The starting design is a 75-residue helical minibinder, and its target is a CpXC domain-containing protein from the Asgard group, possibly just one domain of it.

Target sequence: MTQKAEIECNKCGHEFEAEVIDHVDLSEDKNLIRSIRSGEANHVTCPRCGAEMDLDRSIVINFEPQNRIVVFDKNAGQPDSRAALMASYNNVIEYNETLGEVGKEVDFRIVSDLDELRKLLNAYLELFG

Starting binder sequence: NEEEMEEAIRKYRRVARKIRRLRREVREAIEEVEEAEGGDEEEREELELMLSALKKALRKTRNKLLAFLILLASQ

Predicted structure:
């Protein structure tokens, strides 16, 4: 699912709108799989100065119909950032009994490496593509 | 943030309750077909497919909730 966000260019300071991806369901948003695999997802070009930027945003990916949810975040290569994402997930599944039961059946993963994400997406497409 | 989380959980519970109700109705229909003299195997098979689809719908709704809440918690 794409949505619009206001971006500030880190080179010239120009503010502009860009389409961003925060959440994807692989069974519904198959058109977004290519942009994620290519690295184009959340990569923008400033319309004023031409600077290219990788936006610092996580993508939550639901691998439906698998019981797998992946958070893709390049910053999770740093242990503190990975631990913060894991803590956020744990807070969600510990919030109440309903979410605790939901979390028992889900394969939750944090991925920081695009090549690792590509492997998961390729395996998914072999099974459900 | 906590209010958004609670609202999403309430919406999930409403949808899940509807799906569970439909599953119960389909199971009762299957029992009626199995108890009927000369039970219709084709009708039973169609009801079983519907039951499978409702199970998949519940899983999908559950995983959408979890993905949304993870997104909220990570921002």
């Amino acid at each position: 699912m794409t949505q619009k966000a206001e971006i500030e260019c880190n080179k010239c300071g120009h503010e502009f709108e860009a389409e961003v991806i925060d959440h994807v369901d692989l069974s519904e948003d198959k058109n977004l799989i290519r942009s994620i695999r290519s690295g184009e997802a959340n990569h923008v070009t400033c319309p004023r100065c031409g600077a290219e930027m990788d936006l610092d945003r996580s993508i939550v990916i639901n691998f439906e119909p698998q019981n797998r949810i992946v958070v893709f975040d390049k910053n999770a290569g740093q242990p503190d950032s990975r631990a913060a994402l894991m803590a956020s997930y744990n807070n969600v599944i510990e919030y109440n009994e309903t979410l605790g039961e939901v979390g028992k059946e889900v394969d939750f993963r944090i991925v920081s490496d695009l090549d690792e994400l590509r492997k998961l997406l390729n395996a998914y497409l072999e099974l459900f593509g | 943030n906590e209010e958004e989380m609670e609202e999403a959980i309430r919406k999930y519970r409403r949808v899940a309750r509807k799906i569970r109700r439909l599953r119960r109705e389909v199971r009762e229909a299957i029992e009626e077909v199995e108890e009927a003299e000369g039970g219709d195997e084709e009708e039973r098979e169609e009801l079983e497919l519907m039951l499978s689809a409702l199970k998949k719908a519940l899983r999908k709704t559950r995983n959408k909730l979890l993905a949304f809440l993870i997104l909220l918690a990570s921002q």

Every structure and every change in binding described here is a computed prediction, and none is measured.

The binder's second helix supplies most of the interface. Its Leu66, Leu69 and Ile70 sit against a hydrophobic surface that includes target Ile69, Tyr89, Val92, Leu99, Val102, Val106 and Phe108. Earlier in that helix the contacts are largely polar. Binder Arg59 pairs with target Glu64, binder Lys60 and Lys64 with target Glu28, and binder Arg62 with target Glu105, while binder Arg62 and Asn63 hydrogen-bond to target Asn67. On the first helix, binder Met5, Glu6 and Ile9 gather around target Tyr95.

Each variant is compared with the parent sequence, meaning the best design up to that point.

## Variant 1: L66F

Introduced into this binder, L66F is a predicted improvement for binding. Binder Leu66, on the second helix, touches target Ile69, Tyr89, Val102 and Val106. Phenylalanine keeps these neighbours and also reaches target Val92, Ile93 and Gly103, which suggests that the ring fills a hydrophobic pocket that leucine leaves partly empty. The gain comes despite some lost packing by binder Tyr12, Leu65 and Ile70. L66F becomes part of the parent sequence.

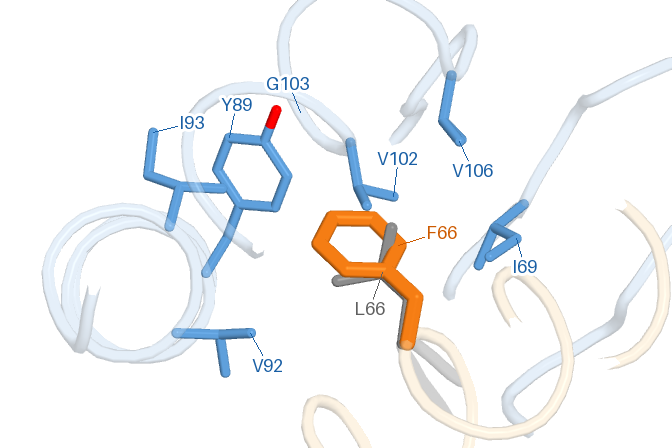
L66F, with the old side chain in gray, the new one in orange, and target residues including Ile69, Tyr89, Val92, Ile93 and Val102 in blue. Each close-up shows one of several predicted models, with close polar atoms joined by dashes; the discussion ignores those that don't recur across predictions.

## Variant 2: S74E

Note: S74E is expected to weaken the complex with the target. Binder Ser74, at the end of the second helix, only grazes target Leu85 and Ser88. Glutamate lies against that leucine and hydrogen-bonds to target Ser58. The added contacts do not explain the loss, though holding a charge beside a hydrophobic side chain may cost more than the new bond returns. Serine stays.

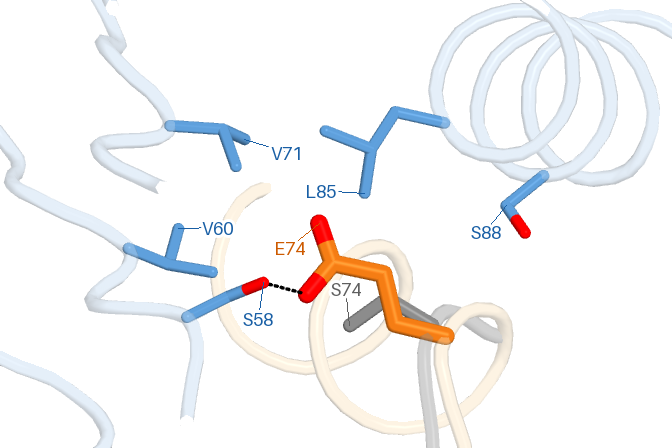
S74E with target Ser58, Val60, Val71, Leu85 and Ser88.

## Variant 3: A73R

Change: A73R. Predicted effect on the binder's hold on the target: much looser. Binder Ala73, late in the second helix, rests against target Ser88 and makes a backbone hydrogen bond with it. Arginine preserves this arrangement and adds contact with target Val92, so the contacts offer no clear cause. A long, charged side chain may be hard to accommodate where the helices come this close. The mutation is dropped.

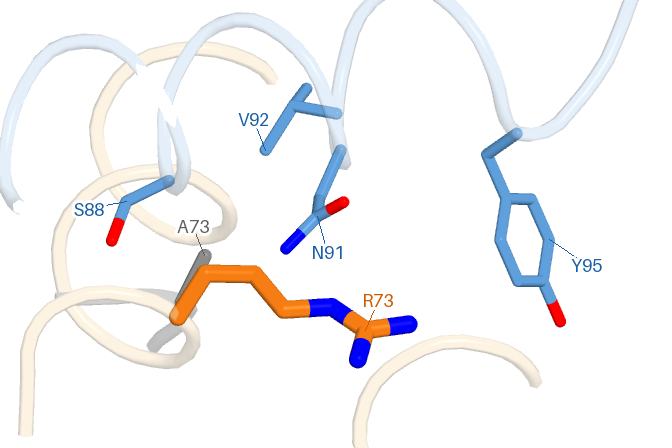
A73R beside target Ser88, Asn91, Val92 and Tyr95.

## Variant 4: M5E

The way I read the prediction, M5E is a loss for binding. Binder Met5, on the first helix, lies against target Tyr95, whereas glutamate finds no lasting partner. Methionine's flexible, nonpolar side chain suits an aromatic ring, and a carboxylate prefers water, so the missing packing is the likely cause. The parent sequence keeps Met5.

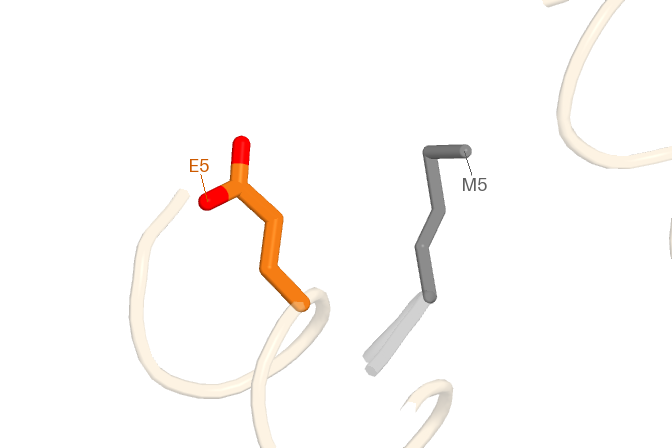
M5E, with the old binder overlaid on the new pose and no target residue near enough to draw.

## Variant 5: A67P

Introduced into this binder, A67P is a large predicted setback for binding. Binder Ala67 sits within the second helix, lightly brushing target His23, Val60, Asn62 and Ile69. With proline, the binder cannot be placed reliably on the target, leaving no new contacts to interpret. Proline lacks the amide hydrogen that a helix needs, and it plausibly distorts the segment carrying binder Phe66 and Ile70. Alanine stays.

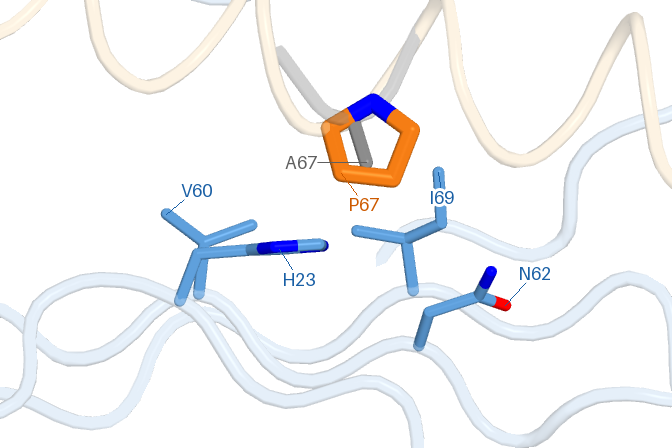
A67P with target His23, Val60, Asn62 and Ile69.

## Variant 6: M5R

Note: M5R is expected to weaken the complex. Arginine gives up the contact between binder Met5 and target Tyr95 without settling anywhere else, and binder Ile9 loses the same ring. New packing of binder Ile70 against target Tyr89 and Val92 does not make up the difference. Since either charge fares worse at position 5, I infer that methionine's nonpolar contact is what counts. The parent sequence is unchanged.

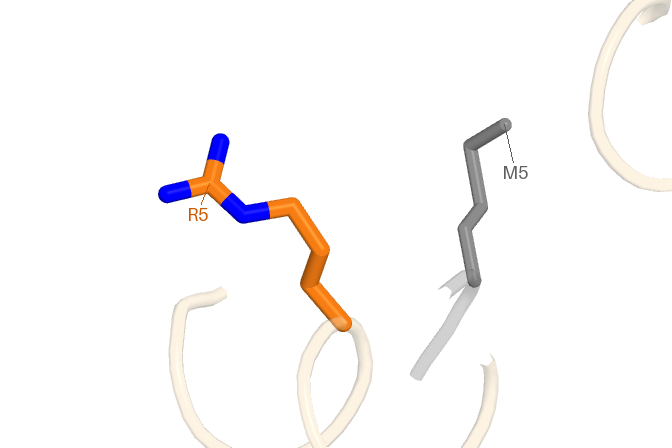
M5R, with the old binder superimposed on the new pose and no target residue within drawing range.

## Variant 7: K60F

Change: K60F. Modelled effect on the binder's hold: looser. Binder Lys60, on the second helix, forms a salt bridge with target Glu28 and lies along target Glu64. Phenylalanine touches target Glu64 and Pro65 but cannot pair with a charge. A nonpolar ring seems a poor exchange in this acidic spot, even with a new salt bridge between binder Lys64 and target Asp25. Lysine is retained.

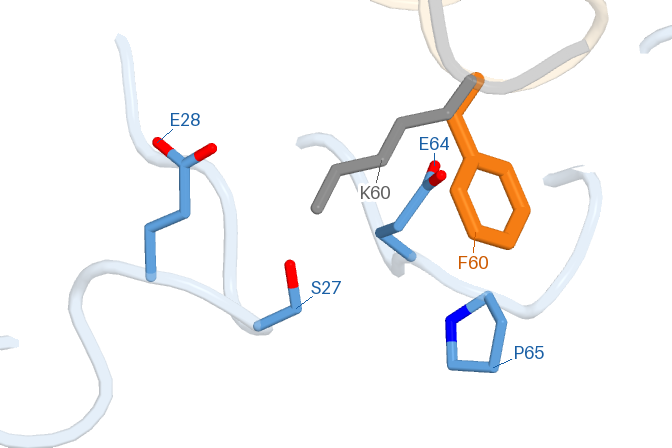
K60F among target Ser27, Glu28, Glu64 and Pro65.

## Variant 8: R59T

The way I see it, R59T is a predicted gain for binding. Binder Arg59, on the second helix, has a salt bridge with target Glu64, while the shorter threonine only skims target Asn67. That local change does not explain an improvement.

Elsewhere, binder Lys60 gains packing against target Glu28, binder Arg62 a hydrogen bond to target Asn67, and binder Ile70 contact with target Ile69. Removing the long side chain may let the helix seat itself better. R59T joins L66F in the parent sequence.

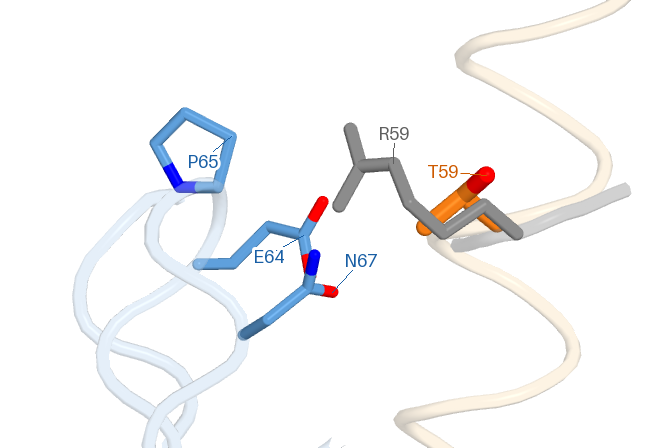
R59T near target Glu64, Pro65 and Asn67.

## Variant 9: A67S

Introduced into this binder, A67S is computed to be a neutral change. Binder Ala67 has only glancing contact with the target, whereas serine hydrogen-bonds to target His23 and touches target Ile69. Binder Phe68 also meets that histidine, but binder Ile70 loses target Ile69. The new bond may just repay the cost of taking a hydroxyl out of water. The position tolerates this small substitute far better than proline, and the parent sequence keeps alanine.

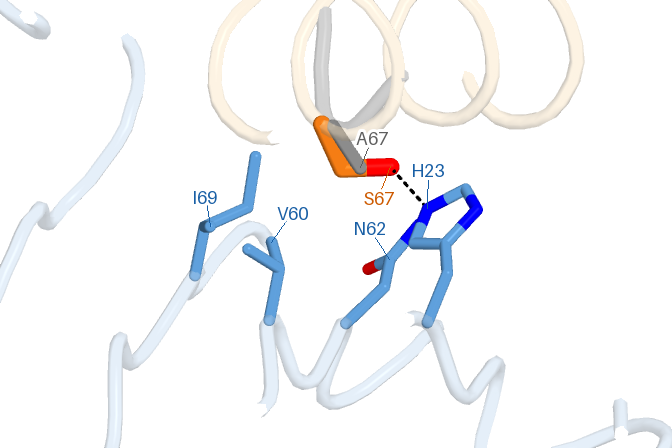
A67S alongside target His23, Val60, Asn62 and Ile69.

## Variant 10: K60E

Note: K60E is expected to weaken the complex with the target. Reversing the charge of binder Lys60 removes its salt bridge with target Glu28 and puts a carboxylate close to target Glu64. Attraction is probably replaced by repulsion. Taken with K60F, this suggests that the acidic patch favors a positive partner at position 60. The mutation is not carried forward.

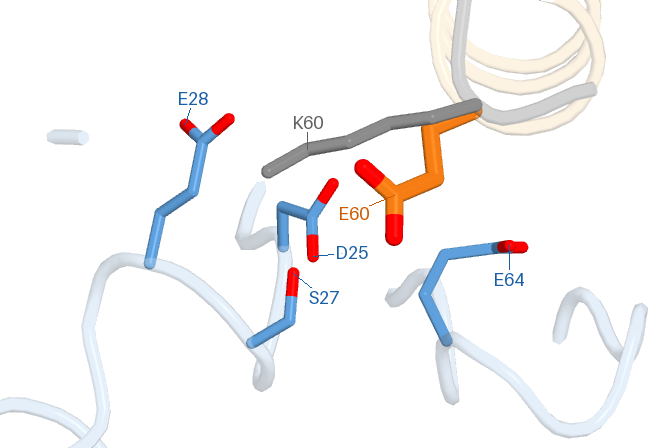
K60E with target Asp25, Ser27, Glu28 and Glu64.

## Variant 11: R20K

Change: R20K. Predicted effect on the binder's hold: neither tighter nor looser. Binder position 20 lies on the first helix, and neither arginine nor lysine makes a persistent contact with the target there. Both are positive and comfortable in a helix, which fits the lack of an effect. The parent sequence keeps Arg20.

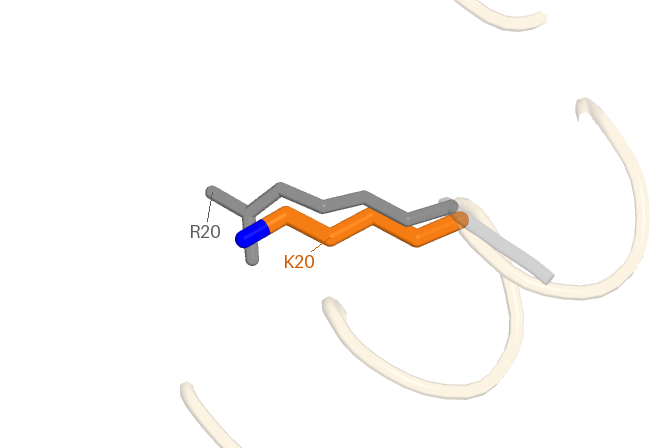
R20K, with no target residue close enough to appear.

## Variant 12: F68Y

As I read the prediction, F68Y is a non-event for binding. Binder Phe68 lies between interface residues on the second helix, yet has no stable contact of its own in the parent sequence. Tyrosine has none either, so its added hydroxyl apparently finds nothing on the target to bond with. Phenylalanine stays.

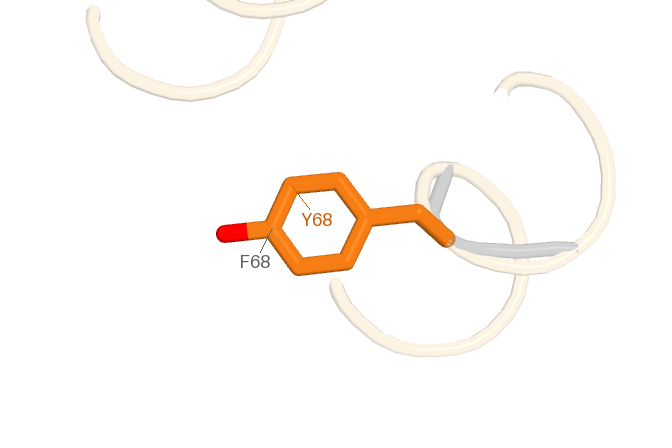
F68Y, with no target residue near enough to show.

## Variant 13: E2R

Introduced into this binder, E2R is predicted to be neutral for binding. Binder Glu2, at the start of the first helix, just brushes target Tyr95, and arginine does the same. Tolerance of a full charge reversal suggests that this side chain mostly faces water. The parent sequence is unchanged.

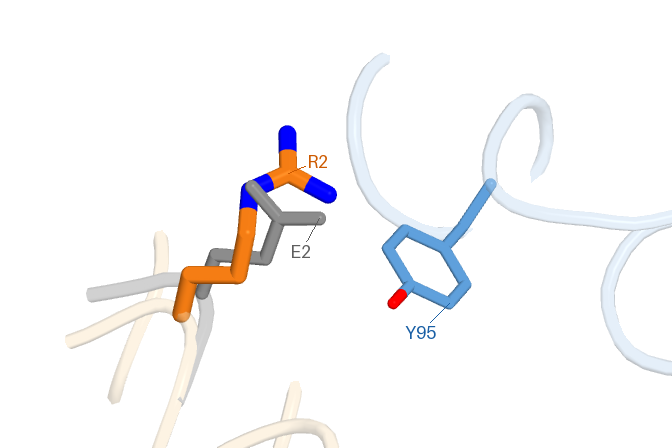
E2R near target Tyr95.

## Variant 14: I70T

Note: I70T is expected to weaken the complex severely. Binder Ile70, a helical turn beyond Phe66, nestles against target Ile69, Tyr89 and Phe108. The threonine variant yields no trustworthy bound arrangement, so its contacts are unknown. Threonine is branched like isoleucine but smaller and polar, and it would probably underfill this hydrophobic site while burying a hydroxyl. Isoleucine is retained.

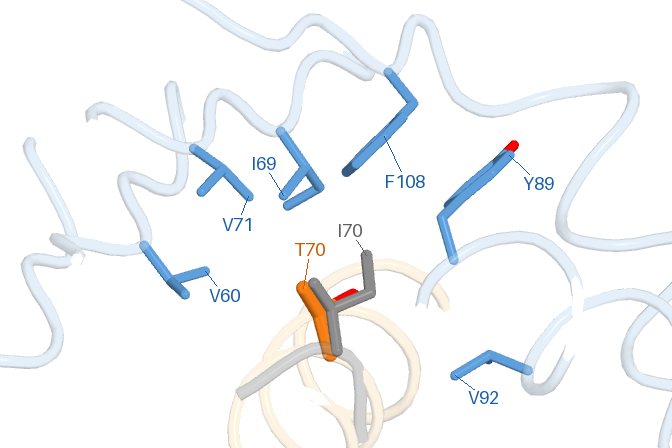
I70T among target Val60, Ile69, Val71, Tyr89, Val92 and Phe108.

## Variant 15: E2S

Change: E2S. Computed effect on the binder's hold: essentially none. Like the glutamate it replaces, binder Ser2 makes only marginal contact with target Tyr95. Acidic, basic and small polar residues all fare alike here, so the position appears to contribute little to the interface. Glutamate remains in the parent sequence.

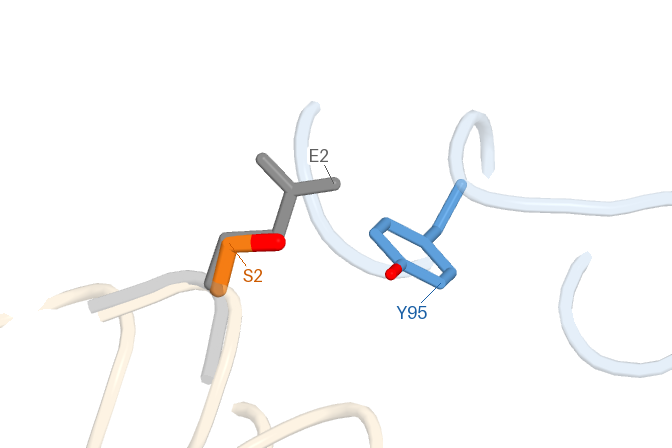
E2S with target Tyr95.

## Variant 16: N63Q

The way I see it, N63Q is a large predicted loss for binding. Binder Asn63, on the second helix, hydrogen-bonds to Glu64 and Asn67 in a target loop. Glutamine carries the same amide one methylene farther out, yet the variant's placement on the target is too uncertain to assign contacts. My inference is that these bonds depend on asparagine's exact reach, with little room for a longer side chain. Asparagine stays.

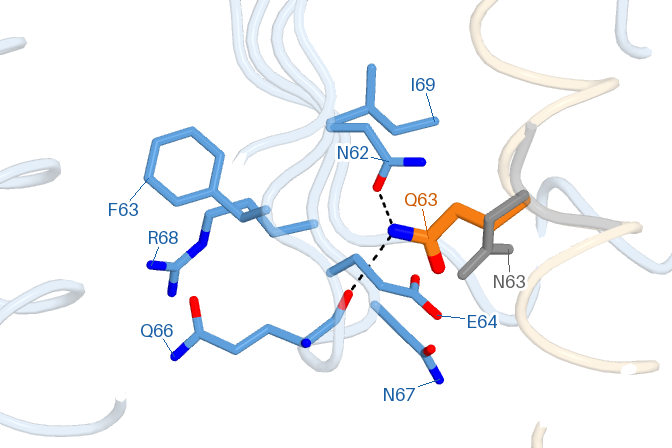
N63Q beside the target stretch from Asn62 to Ile69, including Glu64 and Asn67.

## Variant 17: R62K

Introduced into this binder, R62K is a major setback for predicted binding. Binder Arg62, on the second helix, touches target Val102, forms a salt bridge with target Glu105 and hydrogen-bonds to target Asn67. Lysine keeps the packing and the salt bridge but loses the hydrogen bond.

Other contacts shift too: binder Ile70 trades target Ile69 for Val92, and binder Lys60 loses its packing against target Glu28. Positive charge alone seems insufficient, perhaps because arginine's broad guanidinium group links partners that lysine's amine cannot span. The parent sequence keeps Arg62.

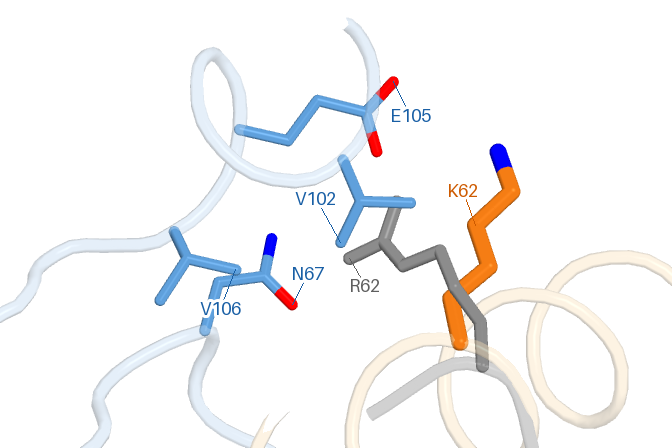
R62K with target Asn67, Val102, Glu105 and Val106.

## Variant 18: K60R

Note: K60R is expected to leave the strength of the complex about unchanged. Arginine keeps binder Lys60's packing and its salt bridge with target Glu28, then adds a salt bridge with target Glu64 and a hydrogen bond to target Ser27. These extras bring no evident benefit, possibly because water competes for them. Across the variants at this position, either positive residue appears to suffice. Lysine stays.

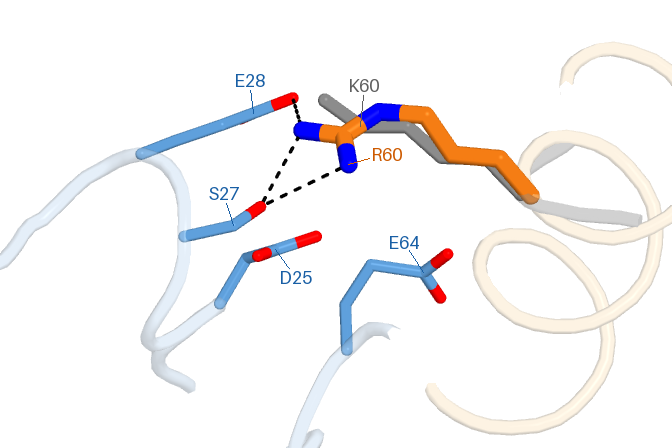
K60R among target Asp25, Ser27, Glu28 and Glu64.

## Variant 19: K64W

Change: K64W. Predicted effect on the binder's hold on the target: tighter. Binder Lys64, on the second helix, has a salt bridge with target Glu28. Tryptophan gives that up and lies across His23, Val24 and Asp25 of a target strand.

The broad indole ring probably buries enough surface to outweigh the lost ion pair, especially as binder Lys60 still pairs with target Glu28. Neighbouring changes may contribute: binder Lys60 gains a hydrogen bond to target Ser27 and binder Asn63 a backbone hydrogen bond with target Asn62, although binder Ile70 and Leu71 lose some packing. K64W enters the parent sequence.

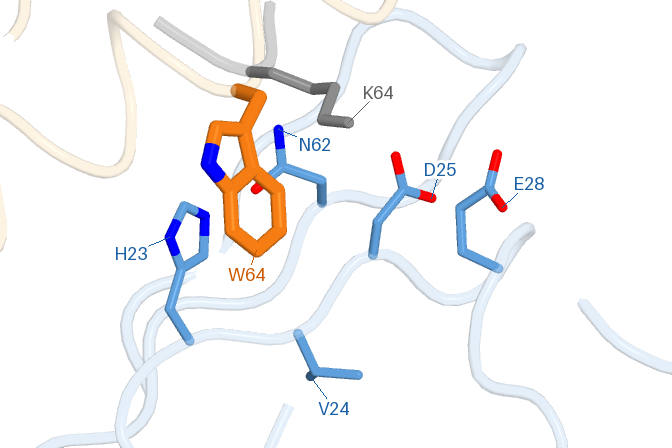
K64W with target His23, Val24, Asp25, Glu28 and Asn62.

## The final design

The best design is L66F+R59T+K64W. It is predicted to bind far better than the starting design, and its interface is modelled with confidence.

Final binder sequence: NEEEMEEAIRKYRRVARKIRRLRREVREAIEEVEEAEGGDEEEREELELMLSALKKALTKTRNWLFAFLILLASQ

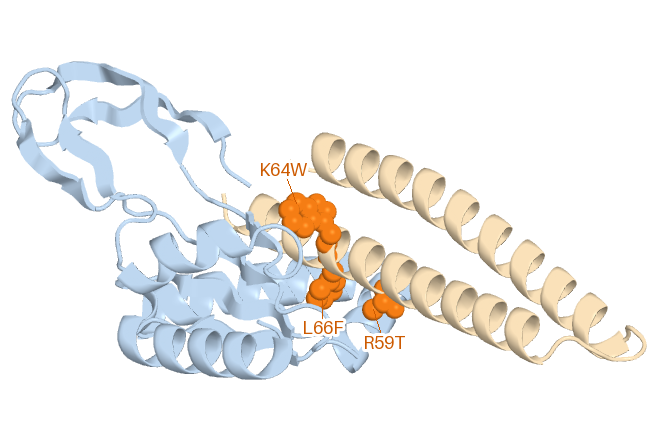
The whole final complex, with the target in pale blue, the binder in pale orange and the side chains of L66F+R59T+K64W as orange spheres.

## What this target wants from a binder

The predictions favor a second helix that covers the target with substantial nonpolar side chains. That means phenylalanine at binder position 66 for the pocket around target Tyr89 and Val102, isoleucine at binder position 70 beside target Phe108, and tryptophan at binder position 64 over the target strand from His23 to Asp25. On the first helix, binder Met5 suits target Tyr95 better than either charged replacement.

The polar positions differ in how exacting they are. Binder position 60 favors a positive charge near target Glu28 and Glu64, from lysine or arginine. Binder Arg62 and Asn63, which engage target Asn67, lose much predicted binding even when replaced by their closest relatives. At binder position 59, threonine is preferred to arginine despite the salt bridge it gives up. The substitutions tried at binder positions 2, 20 and 68 make little difference.

The predictions also favor keeping binder position 67 small, as alanine or serine, and retaining binder Ala73 and Ser74. They argue against proline at 67, threonine at 70, arginine at 73, glutamate at 74, a charge at 5, and phenylalanine or glutamate at 60.